Scientist: The target is an ArsR family transcriptional regulator from the Rhizobium/Agrobacterium group.

Target sequence: MSHENRLLILCILSEGEKTVGELEVLLQLQQAIVSQQLARLRMDNLVESRRSGRQIYYSITNPAVKELVSVLYQMYCSPAGEETTFDLRD

Starting binder: SPKLRRIIRTLEEEFERATESFERVLSEVLSLIDRAKARARANPGLAERLERRIRRLQRLYRRLEARLRRQKARVEAILRAMKAEAQ

Backbone model:
């Protein structure tokens, strides 16, 4: 759903800048979906863009935002990840 | 600043959703514990096996609850600092 795509994009960008094409590959999403979410994140001031040559790079520049997004990602992924999968099964 | 306040509001919403998601996992573990306890009472022949499972699930619950507490405290500290800067 669209809010899940927003958080996934933010989590990826918290680790470094990416182009739309890189996000498409990492998320296995269509360009139109990625571009739409990036536009919304820019409107919310969560990401910035810069042009370098023929490419547009998106990034999170505020250090506090980067750290917070990293923790939110861990909260979403860790409970369903390595620690819980085996123990939840009988 | 208006930009920073908008960022804070959006991140607070995402924090609330992440907390709810984590809490649902905790509730699922509690449900598994409750069902295993009910099964152990209903099936004395399985009681030893089910008690071992209950202890494993209780340890898992404590680990996850402690992690949630730490992660919430970290996010809240970051948000507090951002809110102070925004004033």

Colleague: All structures and outcomes here are computed rather than measured, so real binding may differ.

Scientist: What does E14D+V25I+L60A do to the binder?

Colleague: Glu14 grazes the target's Arg6, Leu72 and Tyr76, Val25 rests on its Pro79, and Leu60 brushes its Glu83, Thr84 and Asp87. Predicted binding is much weaker. The variant has no reliable placement on the target, and no single substitution can be blamed.

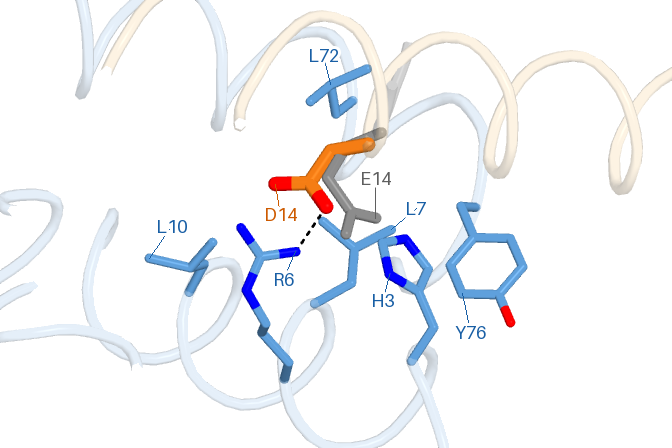
E14D near target Arg6, Leu72 and Tyr76, with the old side chain gray, the new one orange and target residues blue. Throughout, dashed lines are the polar contacts of just the one model drawn; the description keeps to bonds found in a majority of the models.

Scientist: And T10H+A18Y+M82F?

Colleague: Thr10 meets the target's Leu46, Ala18 its Met75 and Tyr76, and Met82 its Ala64. This is a far poorer predicted binder, with no dependable bound structure. Three new rings may crowd the interface.

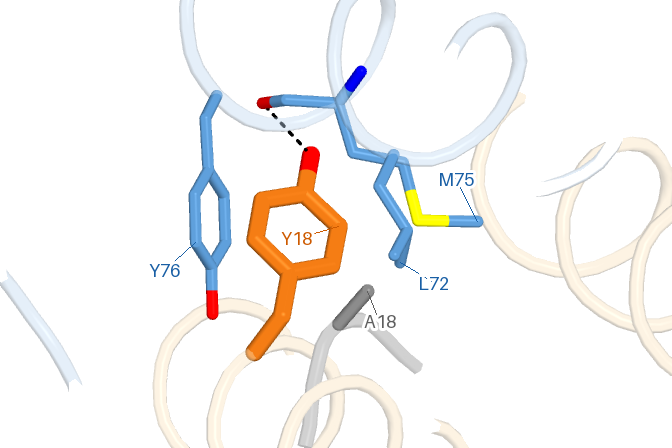
A18Y with target Leu72, Met75 and Tyr76.

Scientist: What about L79A alone?

Colleague: Leu79, on the binder's second helix, lies against the target's Leu68. The substitution is expected to reduce affinity sharply, and the docking becomes uncertain. Alanine probably leaves a gap in the hydrophobic packing, either against the target or between the binder's helices.

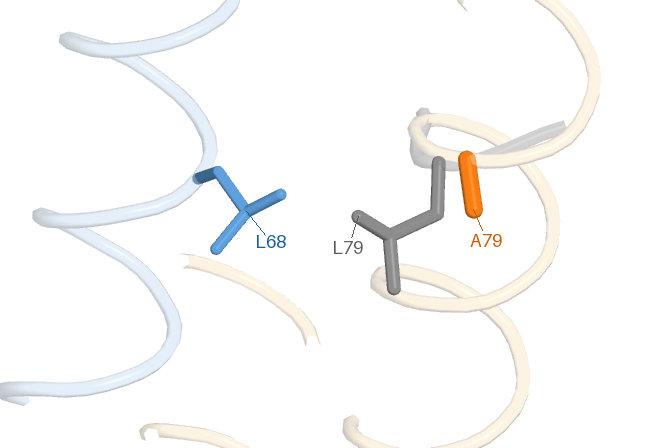
L79A, overlaid on the earlier design's pose, with target Leu68.

Scientist: How does R17I fare?

Colleague: Arg17, on the first helix, touches the target's His3. Predicted binding is stronger, and this becomes the parent sequence. Ile17 keeps His3 and adds the target's Tyr76, so a compact hydrophobic side chain seems to suit these rings better than a long charged one. Elsewhere, binder Val75 gains target Leu72, while binder Arg67 loses target Ser78.

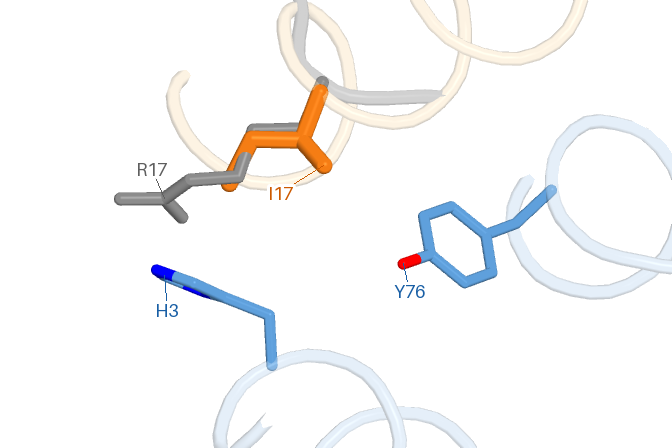
R17I with target His3 and Tyr76.

Scientist: What happens with E13K+F22W+R67E?

Colleague: Glu13 has no steady partner on the target, Phe22 sits against its Met75 and Pro79, and Arg67 skims that proline. The variant is expected to be a much weaker binder. Yet Trp22 keeps both partners, adds the target's Ser78 and hydrogen bonds to the Met75 backbone, and binder Arg63 gains a salt bridge with target Glu83. Neither Lys13 nor Glu67 of the binder holds a contact. The contacts don't explain the loss.

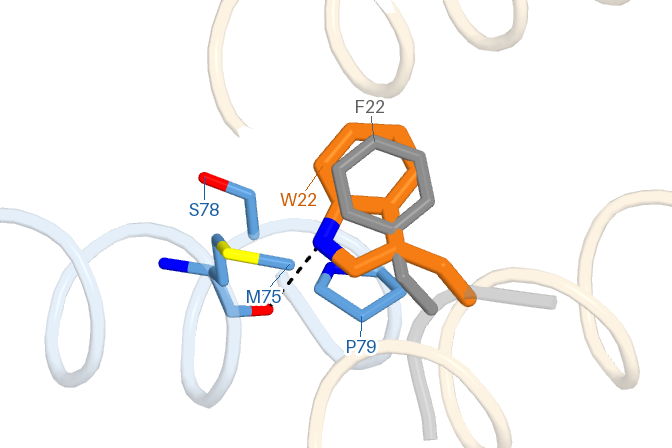
F22W with target Met75, Ser78 and Pro79.

Scientist: And L11P+F22A+L32I?

Colleague: Leu11 nestles among the target's Leu46, Val65 and Leu68, Phe22 covers its Met75 and Pro79, and Leu32 meets its Leu88. Predicted binding is far weaker, with no trustworthy arrangement. Proline could disrupt the first helix, and alanine removes a broad hydrophobic surface, so either may contribute.

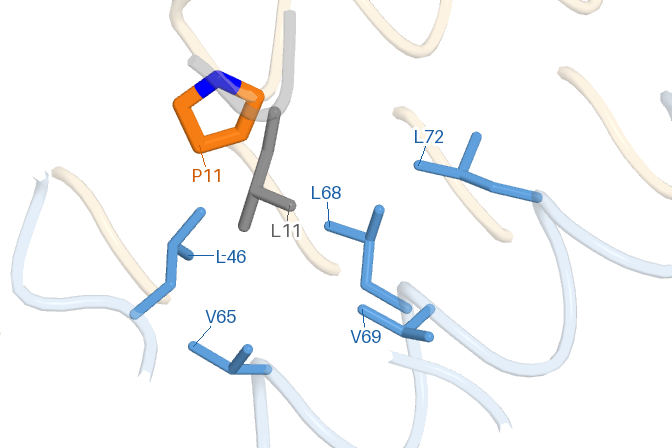
L11P, overlaid on the earlier design's pose, with target Leu46, Val65 and Leu68.

Scientist: What does E13R do by itself?

Colleague: Glu13 makes no lasting contact with the target. Predicted binding is about the same, so the parent sequence stays. Arg13 finds no partner either, which probably explains why reversing the charge is tolerated, though binder Leu60 picks up target Leu88.

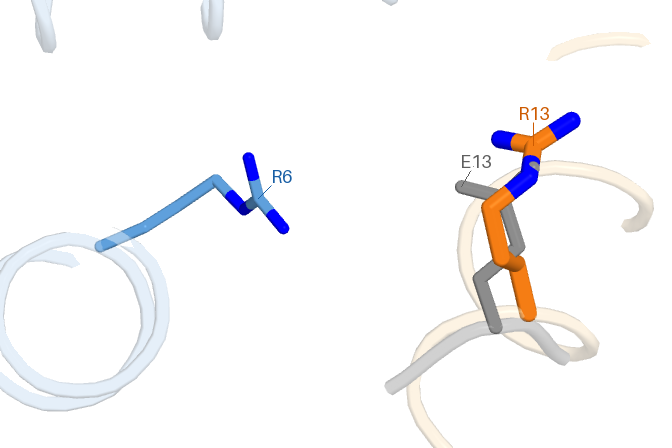
E13R near target Arg6.

Scientist: What about T10F?

Colleague: Thr10 lies against the target's Leu46. The substitution is expected to reduce affinity. Phe10 only grazes the target's Arg6 and Leu10. Binder Leu11 also loses target Leu46, binder Arg6 loses its packing against target Asp44, and binder Glu14 loses a salt bridge with target Arg6. The ring seems too bulky to let this stretch of helix settle.

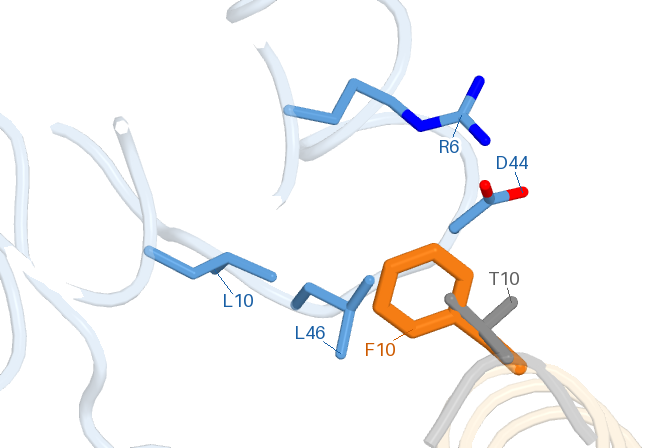
T10F with target Arg6, Leu10, Asp44 and Leu46.

Scientist: And L68W?

Colleague: The binder's Leu68 just reaches the target's Met75. The variant is a poorer predicted binder. Tryptophan makes no more of that contact. Binder Glu13 gains a salt bridge with target Arg6, but binder Arg6 loses its hydrogen bond to the target's Met43 backbone, and binder Val75 loses target Leu72. The extra bulk may shift how the helices sit.

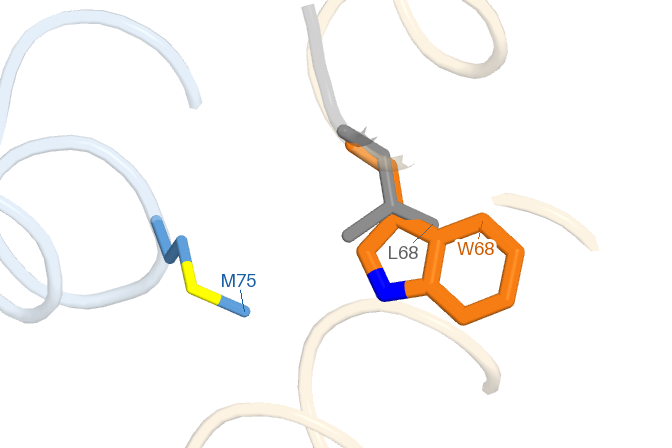
L68W with target Met75.

Scientist: How about L4A+A18V+M82I?

Colleague: Leu4 brushes the target's Asn62, Ala18 meets its Met75 and Tyr76, and Met82 its Ala64. Expected affinity is essentially unchanged, and the substitutions are not kept. Ala4 has no steady contact, while Val18 and Ile82 retain the old partners, suggesting room for modest hydrophobic replacements. New contacts, including a hydrogen bond from binder Thr10 to target Asp44, bring no evident net gain.

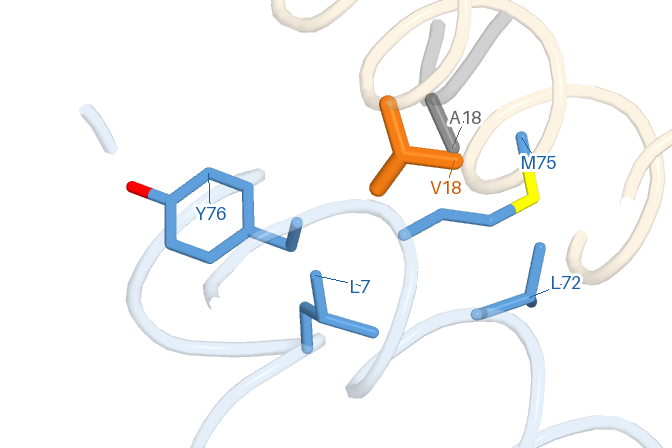
A18V with target Leu7, Leu72, Met75 and Tyr76.

Scientist: What does R56H change?

Colleague: Arg56, on the second helix, has only a glancing contact with the target's terminal Asp90. The variant is a comparable predicted binder, and the parent sequence stands. His56 has no regular partner, so that peripheral contact probably contributes little.

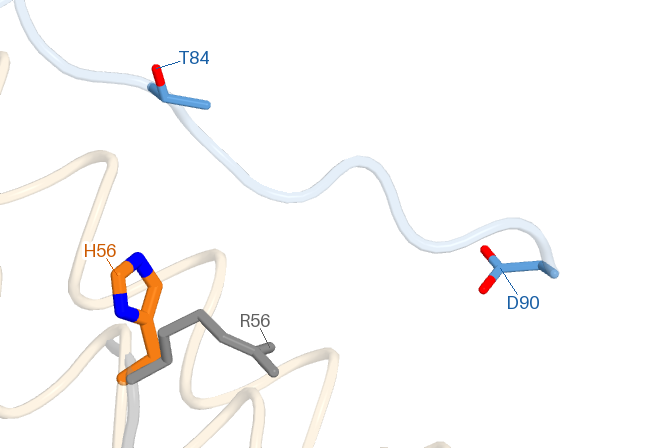
R56H near target Thr84 and Asp90.

Scientist: And V25Q+V29F+L60Y?

Colleague: Val25 now skims the target's Pro79, Val29 brushes its Leu88, and Leu60 rests on its Asp87. Together the substitutions are expected to reduce affinity greatly, and no convincing complex emerges. Larger side chains might disturb the binder's core or its fit against the target's tail.

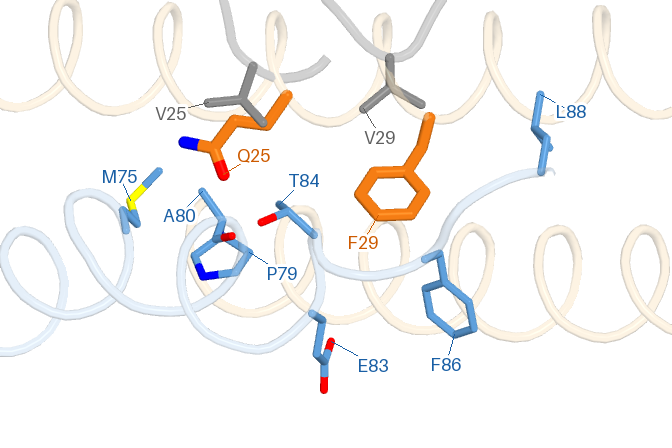
V25Q and V29F with target residues including Pro79 and Leu88.

Scientist: What about I17L+L79N+M82L?

Colleague: Ile17 touches the target's His3 and Tyr76, Leu79 its Leu68, and Met82 its Ala64. The result is a much poorer predicted binder whose position is unresolved. I suspect polar Asn79, since alanine there is also very unfavorable, but the other two substitutions could contribute.

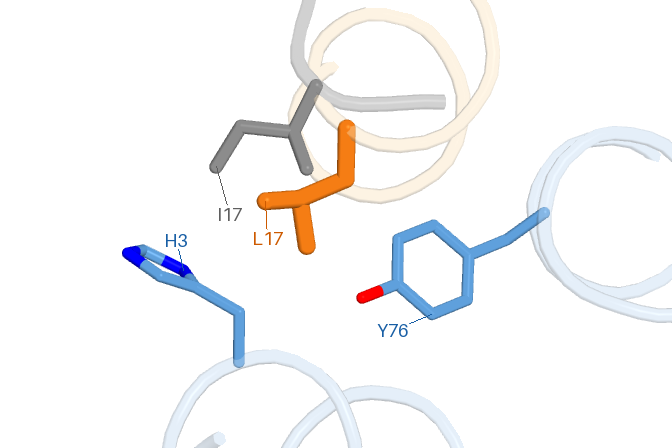
I17L, overlaid on the earlier design's pose, with target His3 and Tyr76.

Scientist: And L60P alone?

Colleague: Leu60 sits midway along the second helix, against the target's Asp87. Predicted binding is far weaker, without a reliable docking. Proline lacks the backbone hydrogen a helix needs, so the damage may be to the fold as much as to the contact.

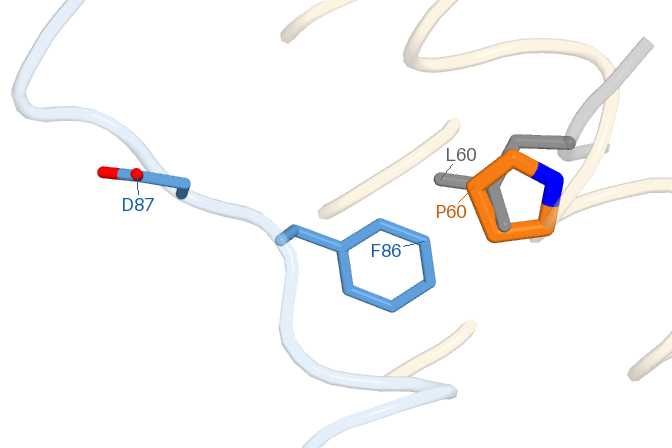
L60P with target Phe86 and Asp87.

Scientist: How does T10K+L11F+V25I turn out?

Colleague: Thr10 meets the target's Leu46, Leu11 its Leu46, Val65 and Leu68, and Val25 lightly touches its Pro79. The variant is expected to be a far weaker binder. Lys10 forms a salt bridge with the target's Asp44 but approaches its positively charged Arg40. Phe11 extends to the target's Val69 and Leu72, and Ile25 settles on Pro79. However, binder Ile17 loses target His3, and binder Glu14 loses its salt bridge. Repulsion and crowding may outweigh the added contacts.

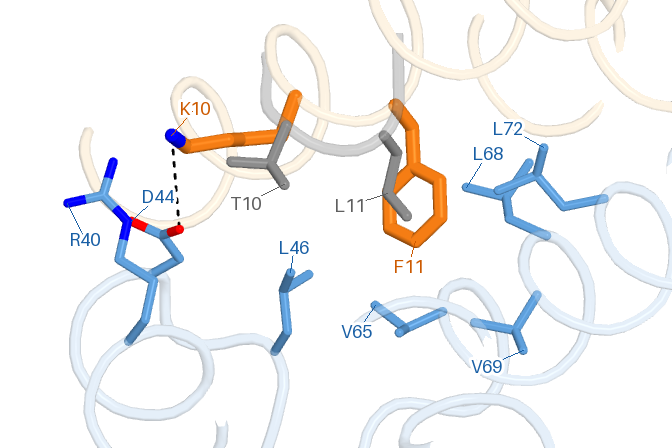
L11F and T10K with target Arg40, Asp44, Leu46, Val65, Leu68, Val69 and Leu72.

Scientist: What about F22L+Q71M+I78V?

Colleague: Phe22 covers the target's Met75 and Pro79. Gln71 lies against its Val71 and Met75 and hydrogen bonds to its Gln74, while Ile78 meets its Ala64, Glu67 and Leu68. Predicted binding is much weaker, and the placement is uncertain. Shrinking two hydrophobic side chains while removing a hydrogen bonding group plausibly loosens the grip on that target helix.

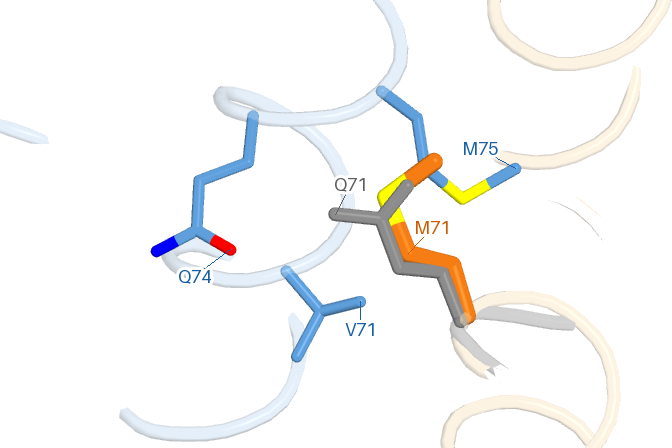
Q71M, overlaid on the earlier design's pose, with target Val71, Gln74 and Met75.

Scientist: And I7Q+E14S+T19V?

Colleague: Ile7 touches the target's Asn45 and Leu46, Glu14 hydrogen bonds to its His3 and forms a salt bridge with its Arg6, and Thr19 grazes its Met75. The combination is expected to enhance affinity and becomes the parent sequence. Gln7 keeps Leu46 and hydrogen bonds to the Asn45 backbone, Ser14 lies against the target's Leu7, and Val19 meets Met75 more fully. Binder Thr10, Ile17 and Ala18 gain target Asp44, Leu7 and Leu72 respectively, though binder Met82 loses target Ala64. A closer fit of the first helix may be responsible, but this variant cannot apportion the credit.

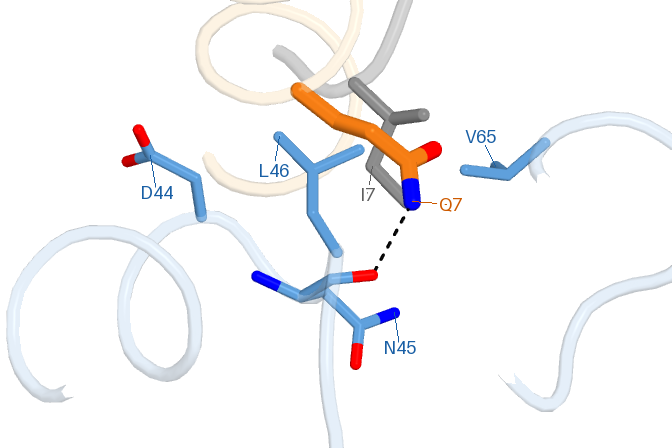
I7Q with target Asp44, Asn45, Leu46 and Val65.

Scientist: What does S14D+F22L+R67L do?

Colleague: Ser14 touches the target's Leu7, Phe22 its Met75 and Pro79, and Arg67 now hydrogen bonds to the Pro79 backbone. This is a far poorer predicted binder, with no dependable pose. It puts a charge beside a leucine and removes both a ring and a hydrogen bond donor, any of which could matter.

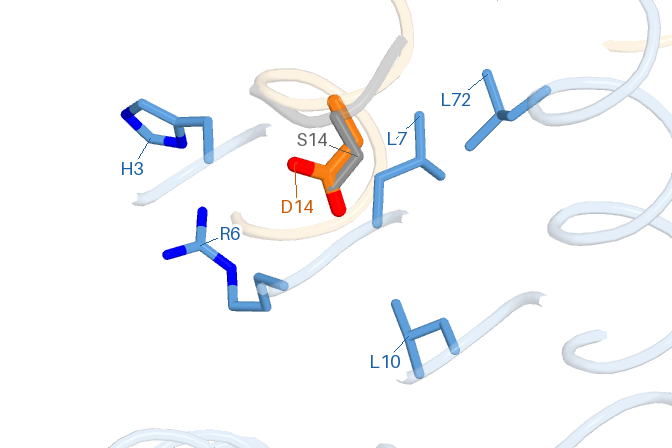
S14D with target His3, Arg6, Leu7, Leu10 and Leu72.

Scientist: And S14E by itself?

Colleague: That returns glutamate to where Ser14 meets the target's Leu7. Predicted binding is weaker. Glu14 still touches Leu7 and restores the salt bridge with the target's Arg6, and some packing appears elsewhere, but binder Ile17 loses Leu7. Serine itself therefore helps in this background, perhaps by leaving room for that hydrophobic contact.

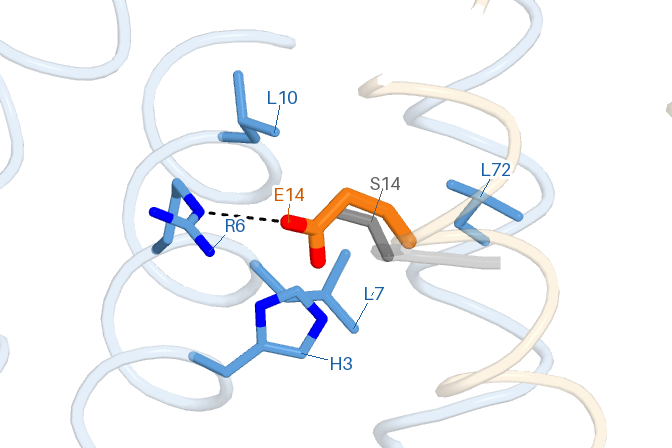
S14E with target His3, Arg6, Leu7, Leu10 and Leu72.

Scientist: Which design comes out best overall?

Colleague: The one carrying I7Q+E14S+R17I+T19V. It is expected to be a much stronger binder than the start, and its interface is predicted with confidence.

Final binder: SPKLRRQIRTLEESFEIAVESFERVLSEVLSLIDRAKARARANPGLAERLERRIRRLQRLYRRLEARLRRQKARVEAILRAMKAEAQ

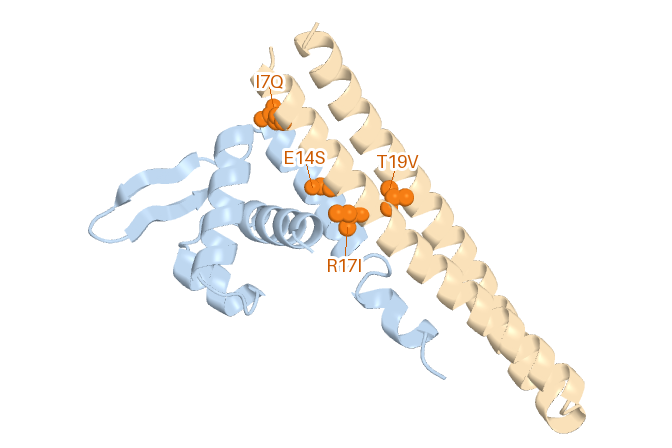
The whole final complex, with the target pale blue, the binder pale orange and side chains that differ from the start as orange spheres.

Scientist: So what does this target want from a binder?

Colleague: The predictions favor close hydrophobic packing along the target's helix from Val65 to Tyr76 and on nearby Leu46 and Pro79. The binder supplies it through Leu11, Phe15, Ala18, Val19 and Phe22 on one helix and Val75, Ile78 and Leu79 on the other, with single substitution evidence for keeping Leu79. Against the target's His3, Leu7 and Tyr76, they favor isoleucine over arginine at binder position 17, and a small serine over glutamate at 14.

Polar groups suit the edges, where binder Arg6, Gln7 and Thr10 engage the target from Met43 to Asn45, binder Arg74 pairs with target Glu67, and binder Arg67 reaches the target's Pro79 backbone. Binder positions 13 and 56 look tolerant.

The predictions disfavor bulky rings at binder positions 10 and 68, proline within the helices, and a small or polar residue at 79. Replacing Phe22 also looks risky, though it never changes alone. An added salt bridge or a larger contact surface does not ensure stronger predicted binding, especially when neighboring packing is lost.